# Edits to a minibinder against bacterial 6,7-dimethyl-8-ribityllumazine synthase

Target, 6,7-dimethyl-8-ribityllumazine synthase: MKVETENPLEICFPRKVETLIIQAPYYKEISENLLFGATDYLDTHGIPYDVMDVSGALEIPALLKFIQDAPKQYDAFVVLGCVIRGESYHFEIVCNETMRKIYDLVERYDLALGNGILTVENEQQAKDRSEKQGRNNGREAAIAAMAMLNHKFELCLIK

Starting binder, 63 residues: GERLLRRRELGDNVYQLYRVDDQYVIRRSRRGSSEEEVLKVLDASISLYTAREIFDEVLAEEQ

A model of the two together, with the target as the first chain:
Amino acid sequence: MKVETENPLEICFPRKVETLIIQAPYYKEISENLLFGATDYLDTHGIPYDVMDVSGALEIPALLKFIQDAPKQYDAFVVLGCVIRGESYHFEIVCNETMRKIYDLVERYDLALGNGILTVENEQQAKDRSEKQGRNNGREAAIAAMAMLNHKFELCLIK
Amino acid sequence: GERLLRRRELGDNVYQLYRVDDQYVIRRSRRGSSEEEVLKVLDASISLYTAREIFDEVLAEEQ
């Protein structure tokens, strides 16, 4: 194991931070892989988190908005889900509207957000992108959330 | 199945809140260990908000 002076394995925030994971766990195996990747990263770095489920990808931005209006606030967000192209024309609507609204909220509320919503052509792609031995996109989303939270502290946008 | 709802650390221990069927389950494990101890089981007739408050009370008592 390598000891790093800048310590890329250590996340150093000026206070205890909290992360919310919002997941749309429609595809069981894929969802479990995504959640494991994200929580494994957060666990390794001692970051506390809550997990909230929604029924589908379109509900993710709605819950994000509810949270901004709720008394319990979070410093960072990880969103997880999987949309697989199917026989219907619904795929493009789900993907586009979900992403558009998420990033509208990111801009509006200065959210530190990591995006692990897979938008794929088939289940094998979803598996490859979600698995620990593959791209591990759940982990990458948690990394992105923490990186953006670090930027917010470094830029003095939050205390 | 089980749904993870909240995770917190206190010292060398990890505390987790799960939804399991019609119950909330509060578990404690040592960091890095696969062994878990069930500290409390709550009827899911209470709200998630209440379950989370009870979880926080459990952590406070562990300090």

The site centres on a target strand running from Tyr49 to Asp53. The binder's first strand pairs with it through backbone hydrogen bonds, while binder arginines form salt bridges with target Glu18, Asp43, Asp50 and Asp53. Both chains have a Tyr49; residues below belong to the binder unless marked as the target's. All structures and outcomes are computed, and none is confirmed by experiment.

1. The first candidate carries Arg52Phe, which is predicted to enhance binding greatly over the starting design. In the helix, Arg52 hydrogen-bonds to the backbone of target Val51, whereas Phe52 rests against target Asp50. Binder Tyr49 also gains contact with target Pro71. A rigid ring may seat the helix better than a flexible, charged side chain. This candidate becomes the baseline.

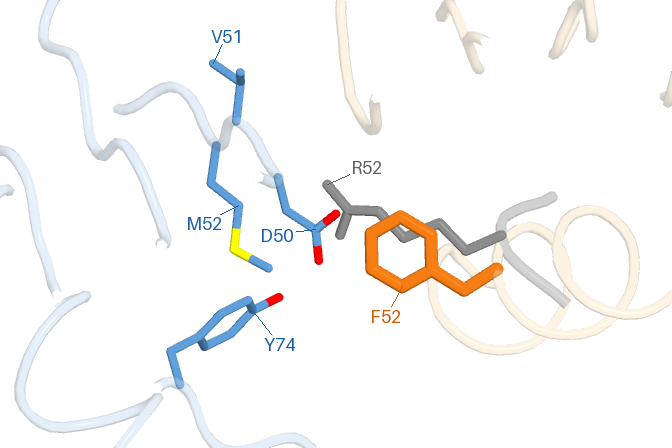
Arg52Phe, with the old side chain in gray, the new one in orange, and target Asp50, Val51, Met52 and Tyr74 in blue. The close-ups each come from a single predicted structure, whose polar contacts are dashed; a bond that most other predictions lack is treated as absent in the text.

2. With Arg6Trp introduced, predicted affinity falls sharply. Arg6, on the first strand, lies against target Asp50 and forms a salt bridge with it. The variant has no reliable placement on the target, so its contacts are unknown, but lost charge and added bulk are both plausible causes. The baseline stands.

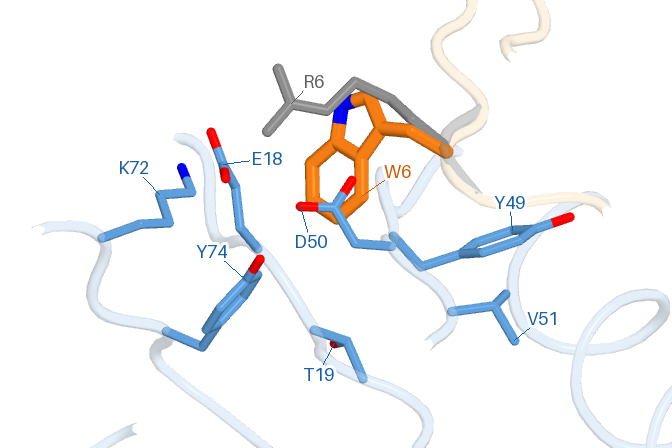
Arg6Trp overlaid on the baseline pose, with nearby target residues including Asp50 and Lys72.

3. Following Leu4Gly+Leu5Lys+Arg8Tyr+Tyr49Gln, the modelled complex shows severely impaired binding. In the baseline, Leu4 contacts target Tyr49 and Val51, Leu5 pairs with the target backbone, Arg8 bridges target Glu18 and Asp50, and binder Tyr49 meets target Pro71 and Lys72. No dependable arrangement emerges for the variant. Glycine may loosen the strand and tyrosine cannot replace the salt bridges, but the effects are inseparable. None is kept.

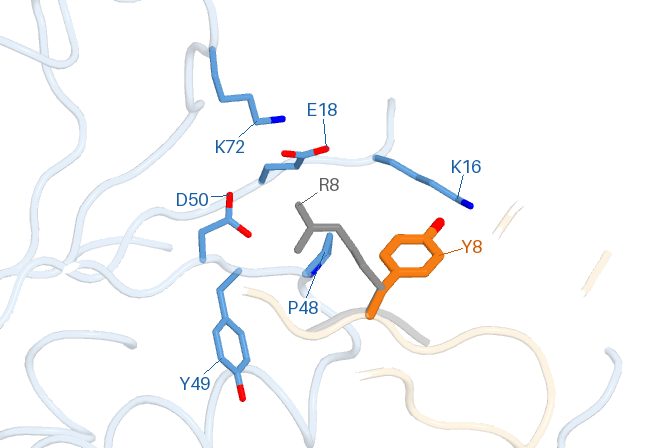
Arg8Tyr overlaid on the baseline pose, with target residues including Glu18, Pro48 and Asp50.

4. This candidate carries Gln16Arg, which is predicted to reduce binding. Neither side chain at this second-strand position makes lasting contact with the target, so the contacts do not explain the decline. Gln16 stays.

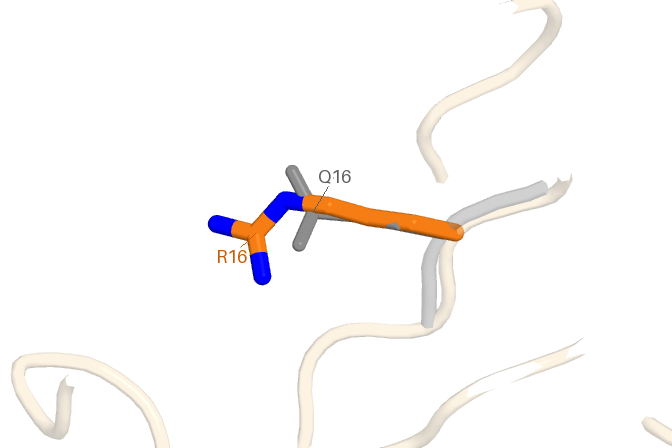
Gln16Arg, with no target residue close enough to draw.

5. With Leu4Gly+Leu5Glu+Arg6His+Tyr49Phe introduced, expected affinity drops steeply, and the binder's position becomes uncertain. Glycine removes the side chain that meets target Tyr49 and Val51, and mostly neutral histidine is a poor partner for target Asp50. Glu5 could be repelled by target Asp53, while Phe49 keeps the ring but lacks the hydroxyl. Any of these may contribute, and the set is dropped.

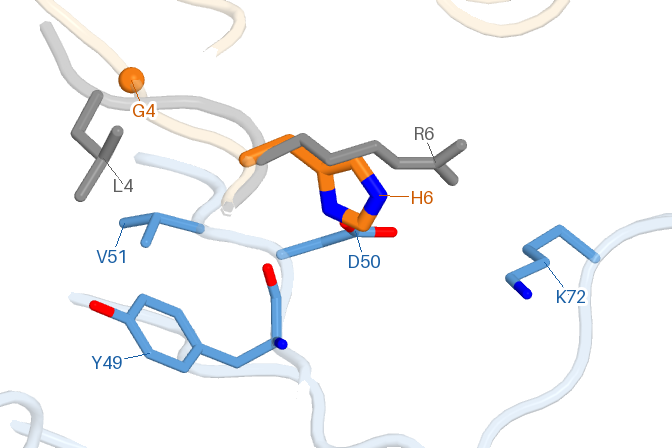
Arg6His and Leu4Gly overlaid on the baseline pose, with target Tyr49, Asp50, Val51 and Lys72.

6. Following Ser33Asp, computed binding is essentially unchanged. This loop position has no stable target contact before or after, which probably explains why the added negative charge is tolerated. The baseline keeps Ser33.

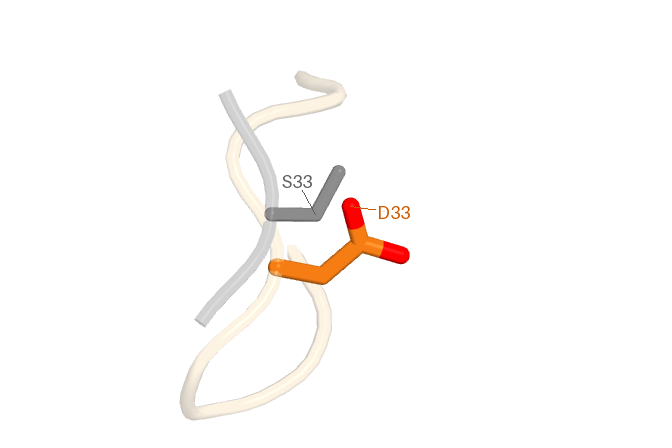
Ser33Asp, with no target residue in range.

7. The next candidate combines Arg7Glu+Glu9Leu+Leu48Ala+Tyr49Gln, and the prediction is much weaker binding. Baseline Arg7 lies against target Asp43 and Tyr49, forming a salt bridge to the former and a backbone hydrogen bond to the latter. Glu9 and Leu48 only graze target Asp43 and Met52, respectively. The variant cannot be placed with confidence. Charge reversal beside target Asp43 is a likely cost, although losing the binder's Tyr49 ring may also matter. The baseline is retained.

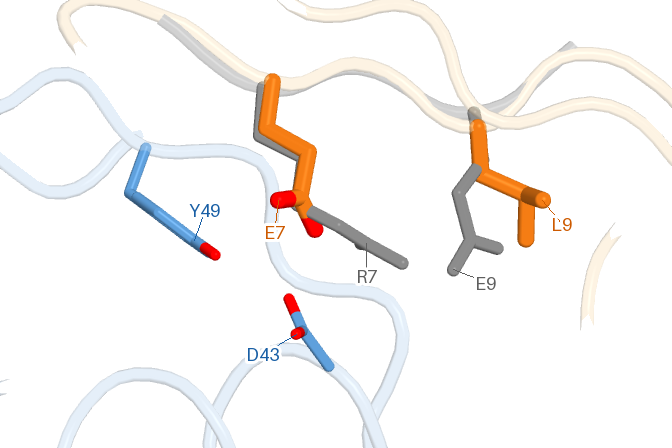
Arg7Glu and Glu9Leu overlaid on the baseline pose, with target Asp43 and Tyr49.

8. With Leu5Arg introduced, the binder's predicted affinity for the target rises. Position 5 keeps its backbone hydrogen bond to target Val51 and adds a salt bridge to target Asp53. In the helix, Leu48 now settles against target Met52. Arginine appears to exploit a charge that leucine cannot, without disturbing the strand pairing. The edit joins Arg52Phe in the baseline.

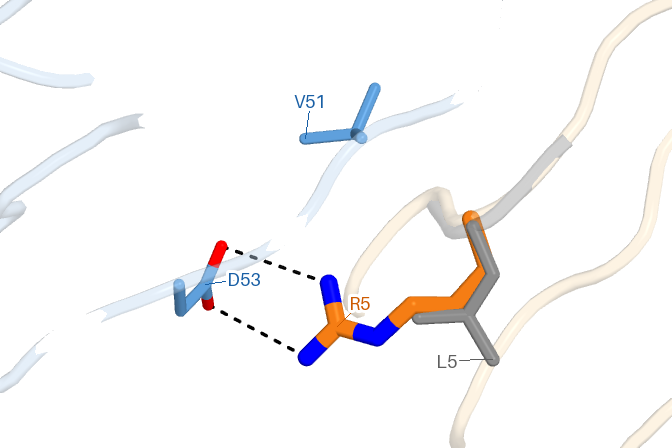
Leu5Arg with target Val51 and Asp53.

9. Following Ile26Val, the modelled complex binds about as well as before. The edit shortens a third-strand side chain by one carbon, and neither form engages the target consistently. It is not carried forward.

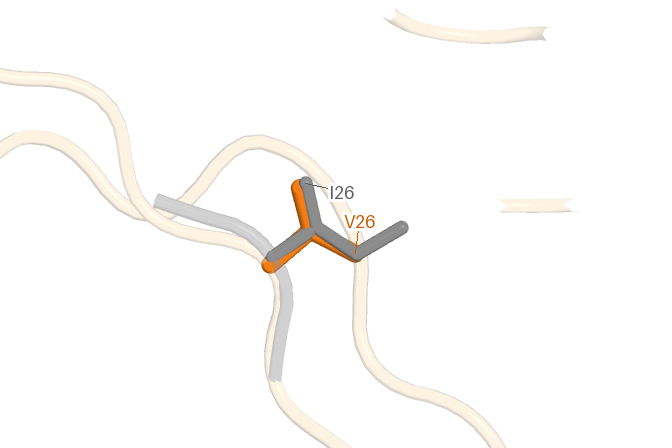
Ile26Val, with no target residue near enough to show.

10. This candidate carries Gly1Ser, which is predicted to make little difference to binding. The amino-terminal residue has no persistent target contact as either glycine or serine, so the new hydroxyl finds no steady partner there. The baseline is unchanged.

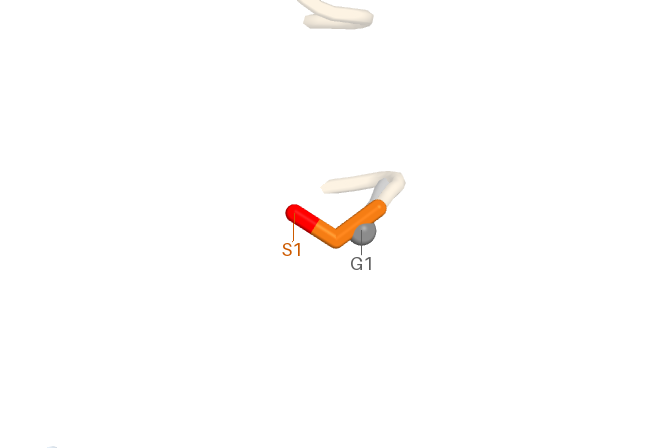
Gly1Ser, with no target residue in range.

11. With Arg3Lys+Arg5Lys+Arg8Lys+Phe52Met introduced, computed affinity falls sharply. Lys3 forms a salt bridge with target Asp53, which Arg3 only brushes, but Lys5 loses its bridge and keeps just the backbone bond. Lys8 still touches target Pro48, yet lacks the bridges to target Glu18 and Asp50 and the hydrogen bond to the backbone of target Tyr49. Met52 maintains contact with target Asp50, while Leu48 loses its packing against target Met52. Since net charge is conserved, arginine's reach and forked hydrogen-bonding group may matter, though the missing ring could share the blame. The set is dropped.

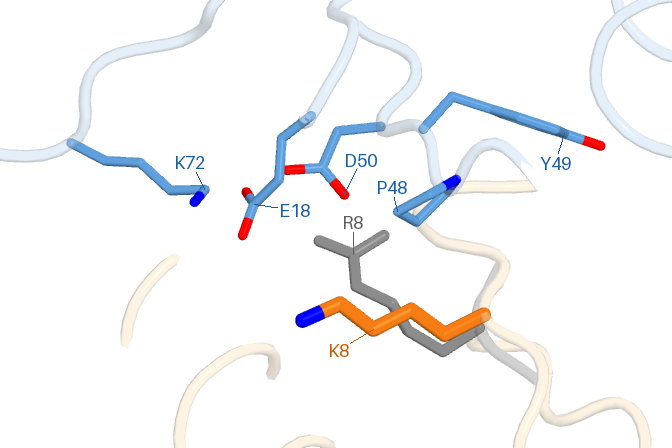
Arg8Lys with target Glu18, Pro48, Tyr49, Asp50 and Lys72.

12. Following Arg3Glu+Arg6Gln+Arg8Trp+Tyr49Lys, predicted binding is severely impaired, and no trustworthy bound structure results. The edits remove both arginines that pair with target Asp50, put an acid near target Asp53, and put a lysine near target Lys72. Poorer charge matching is a reasonable inference, although no single edit is isolated. The baseline stands.

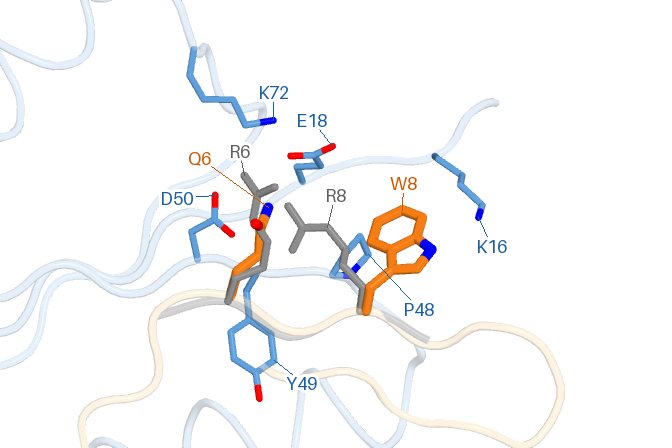
Arg8Trp and Arg6Gln overlaid on the baseline pose, with target residues including Glu18, Asp50 and Lys72.

13. The combination Arg5Lys+Arg7Leu+Arg8Phe+Phe52Met is predicted to reduce binding greatly. In the baseline, these three arginines reach target Asp53, Asp43, Glu18 and Asp50, and Phe52 also contacts that last residue. The variant's placement is unresolved, but leucine and phenylalanine cannot form salt bridges, which plausibly accounts for part of the loss. None of the edits is adopted.

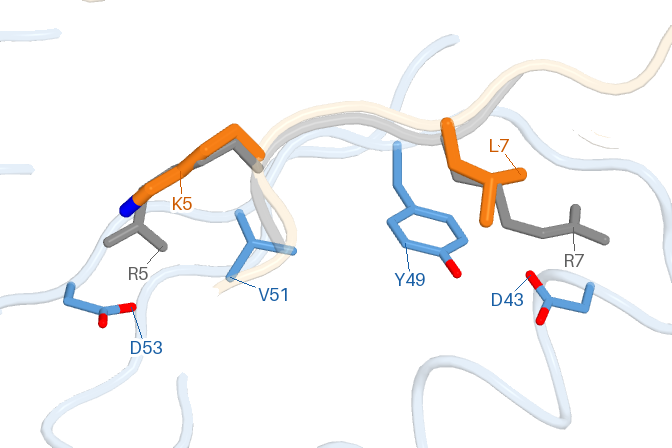
Arg5Lys and Arg7Leu overlaid on the baseline pose, with target Asp43, Tyr49, Val51 and Asp53.

14. With Glu53Ala introduced, expected affinity holds about steady. This helix position makes no regular target contact in either form, yet packing shifts elsewhere. Binder Tyr49 trades target Pro71 for target Met52, Leu48 loses target Met52, and Leu4 loses target Val51. These particular contacts seem able to rearrange at little net cost. Glu53 stays.

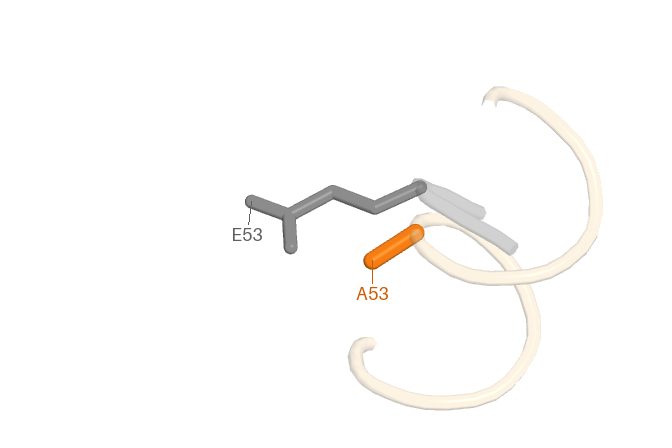
Glu53Ala, with no target residue close enough to draw.

15. Following Thr50Glu, the modelled complex shows roughly unchanged binding. Although it adjoins Tyr49 in the helix, position 50 has no sustained target contact as either residue, which may be why an acid is tolerated. The baseline keeps Thr50.

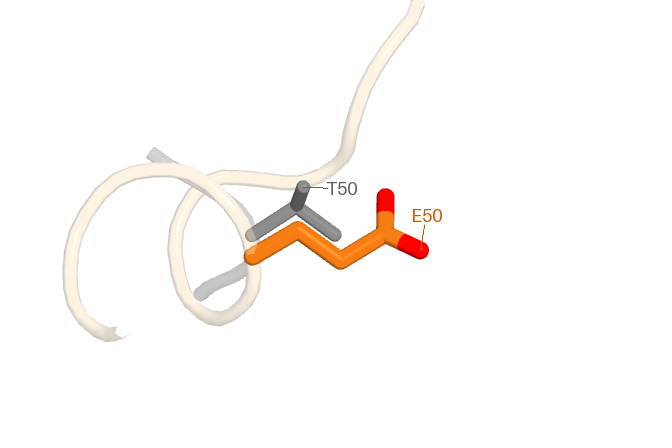
Thr50Glu, with no target residue near enough to show.

16. This candidate carries Arg5Leu+Arg8Gln+Ile46Val+Val58Leu, and the prediction is far weaker binding, with no well-defined complex. Arg5Leu undoes the favorable edit that reaches target Asp53, and neutral Gln8 cannot form salt bridges with target Glu18 and Asp50. Ile46 in a loop and Val58 in the helix lack stable target contacts, making the arginine losses the likelier causes. The set is dropped.

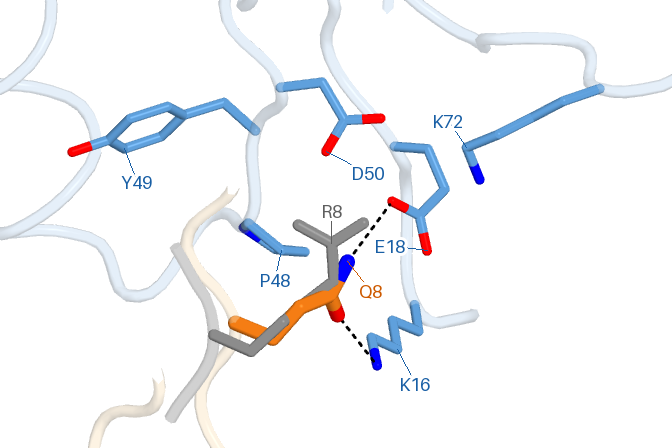
Arg8Gln overlaid on the baseline pose, with target residues including Glu18, Pro48 and Asp50.

17. With Gly1Ser+Leu4Ile+Arg31Lys+Leu42Ala introduced, predicted affinity rises. Ile4 keeps leucine's contact with target Tyr49 but not with target Val51, and the other edited positions have no steady contacts before or after. Binder Tyr49 moves from target Pro71 and Lys72 to target Met52, which Leu48 releases. Isoleucine's preference for strands may help, and Gly1Ser alone is about neutral, but the contacts do not reveal the source of the gain. All four edits are kept.

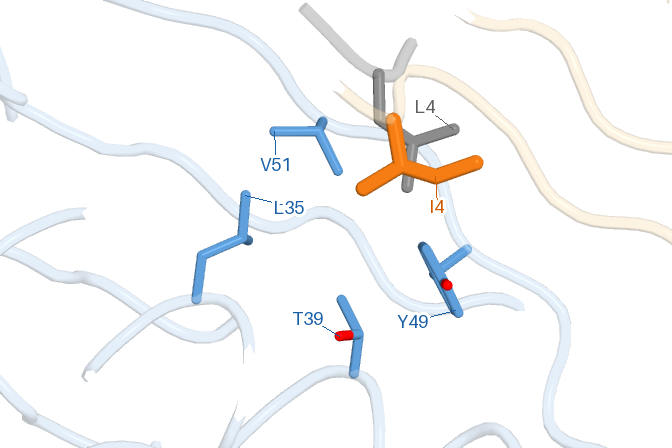
Leu4Ile with target Leu35, Thr39, Tyr49 and Val51.

Candidate 17 is the best design overall: SERIRRRRELGDNVYQLYRVDDQYVIRRSRKGSSEEEVLKVADASISLYTAFEIFDEVLAEEQ

It carries Gly1Ser+Leu4Ile+Leu5Arg+Arg31Lys+Leu42Ala+Arg52Phe. Its interface is modelled with confidence, and its predicted binding is far better than that of the starting design.

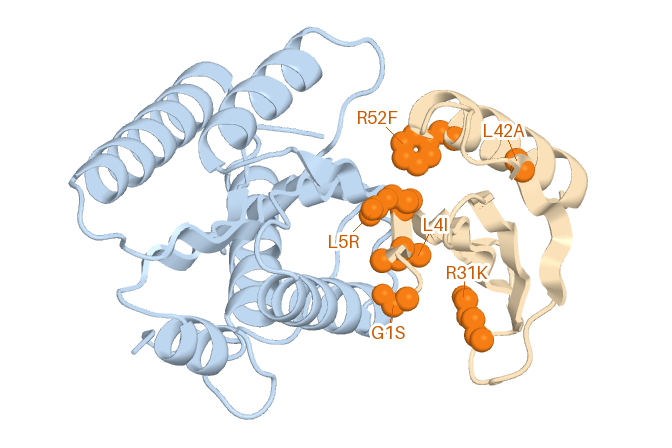
The final complex, with the target in pale blue, the binder in pale orange, and side chains that differ from the start as orange spheres.

The predictions favor a binder strand that pairs with the backbone of target Tyr49 and Val51 and presents arginines to the surrounding acids: Arg5 to target Asp53, Arg6 to target Asp50, Arg7 to target Asp43, and Arg8 to target Glu18 and Asp50. Hydrophobic and aromatic side chains complete the interface, with Ile4 on target Tyr49, binder Tyr49 on target Met52, and Phe52 against target Asp50. Single edits support Arg5, Arg6 and Phe52; the other preferences rest on contacts and combined edits.

The predictions disfavor tryptophan at position 6 and, for unclear reasons, arginine at position 16. They also disfavor combinations that put glycine at position 4, remove the ring at 49 or 52, or replace the strand's arginines, even with lysine. Most single edits away from the interface change predicted binding little.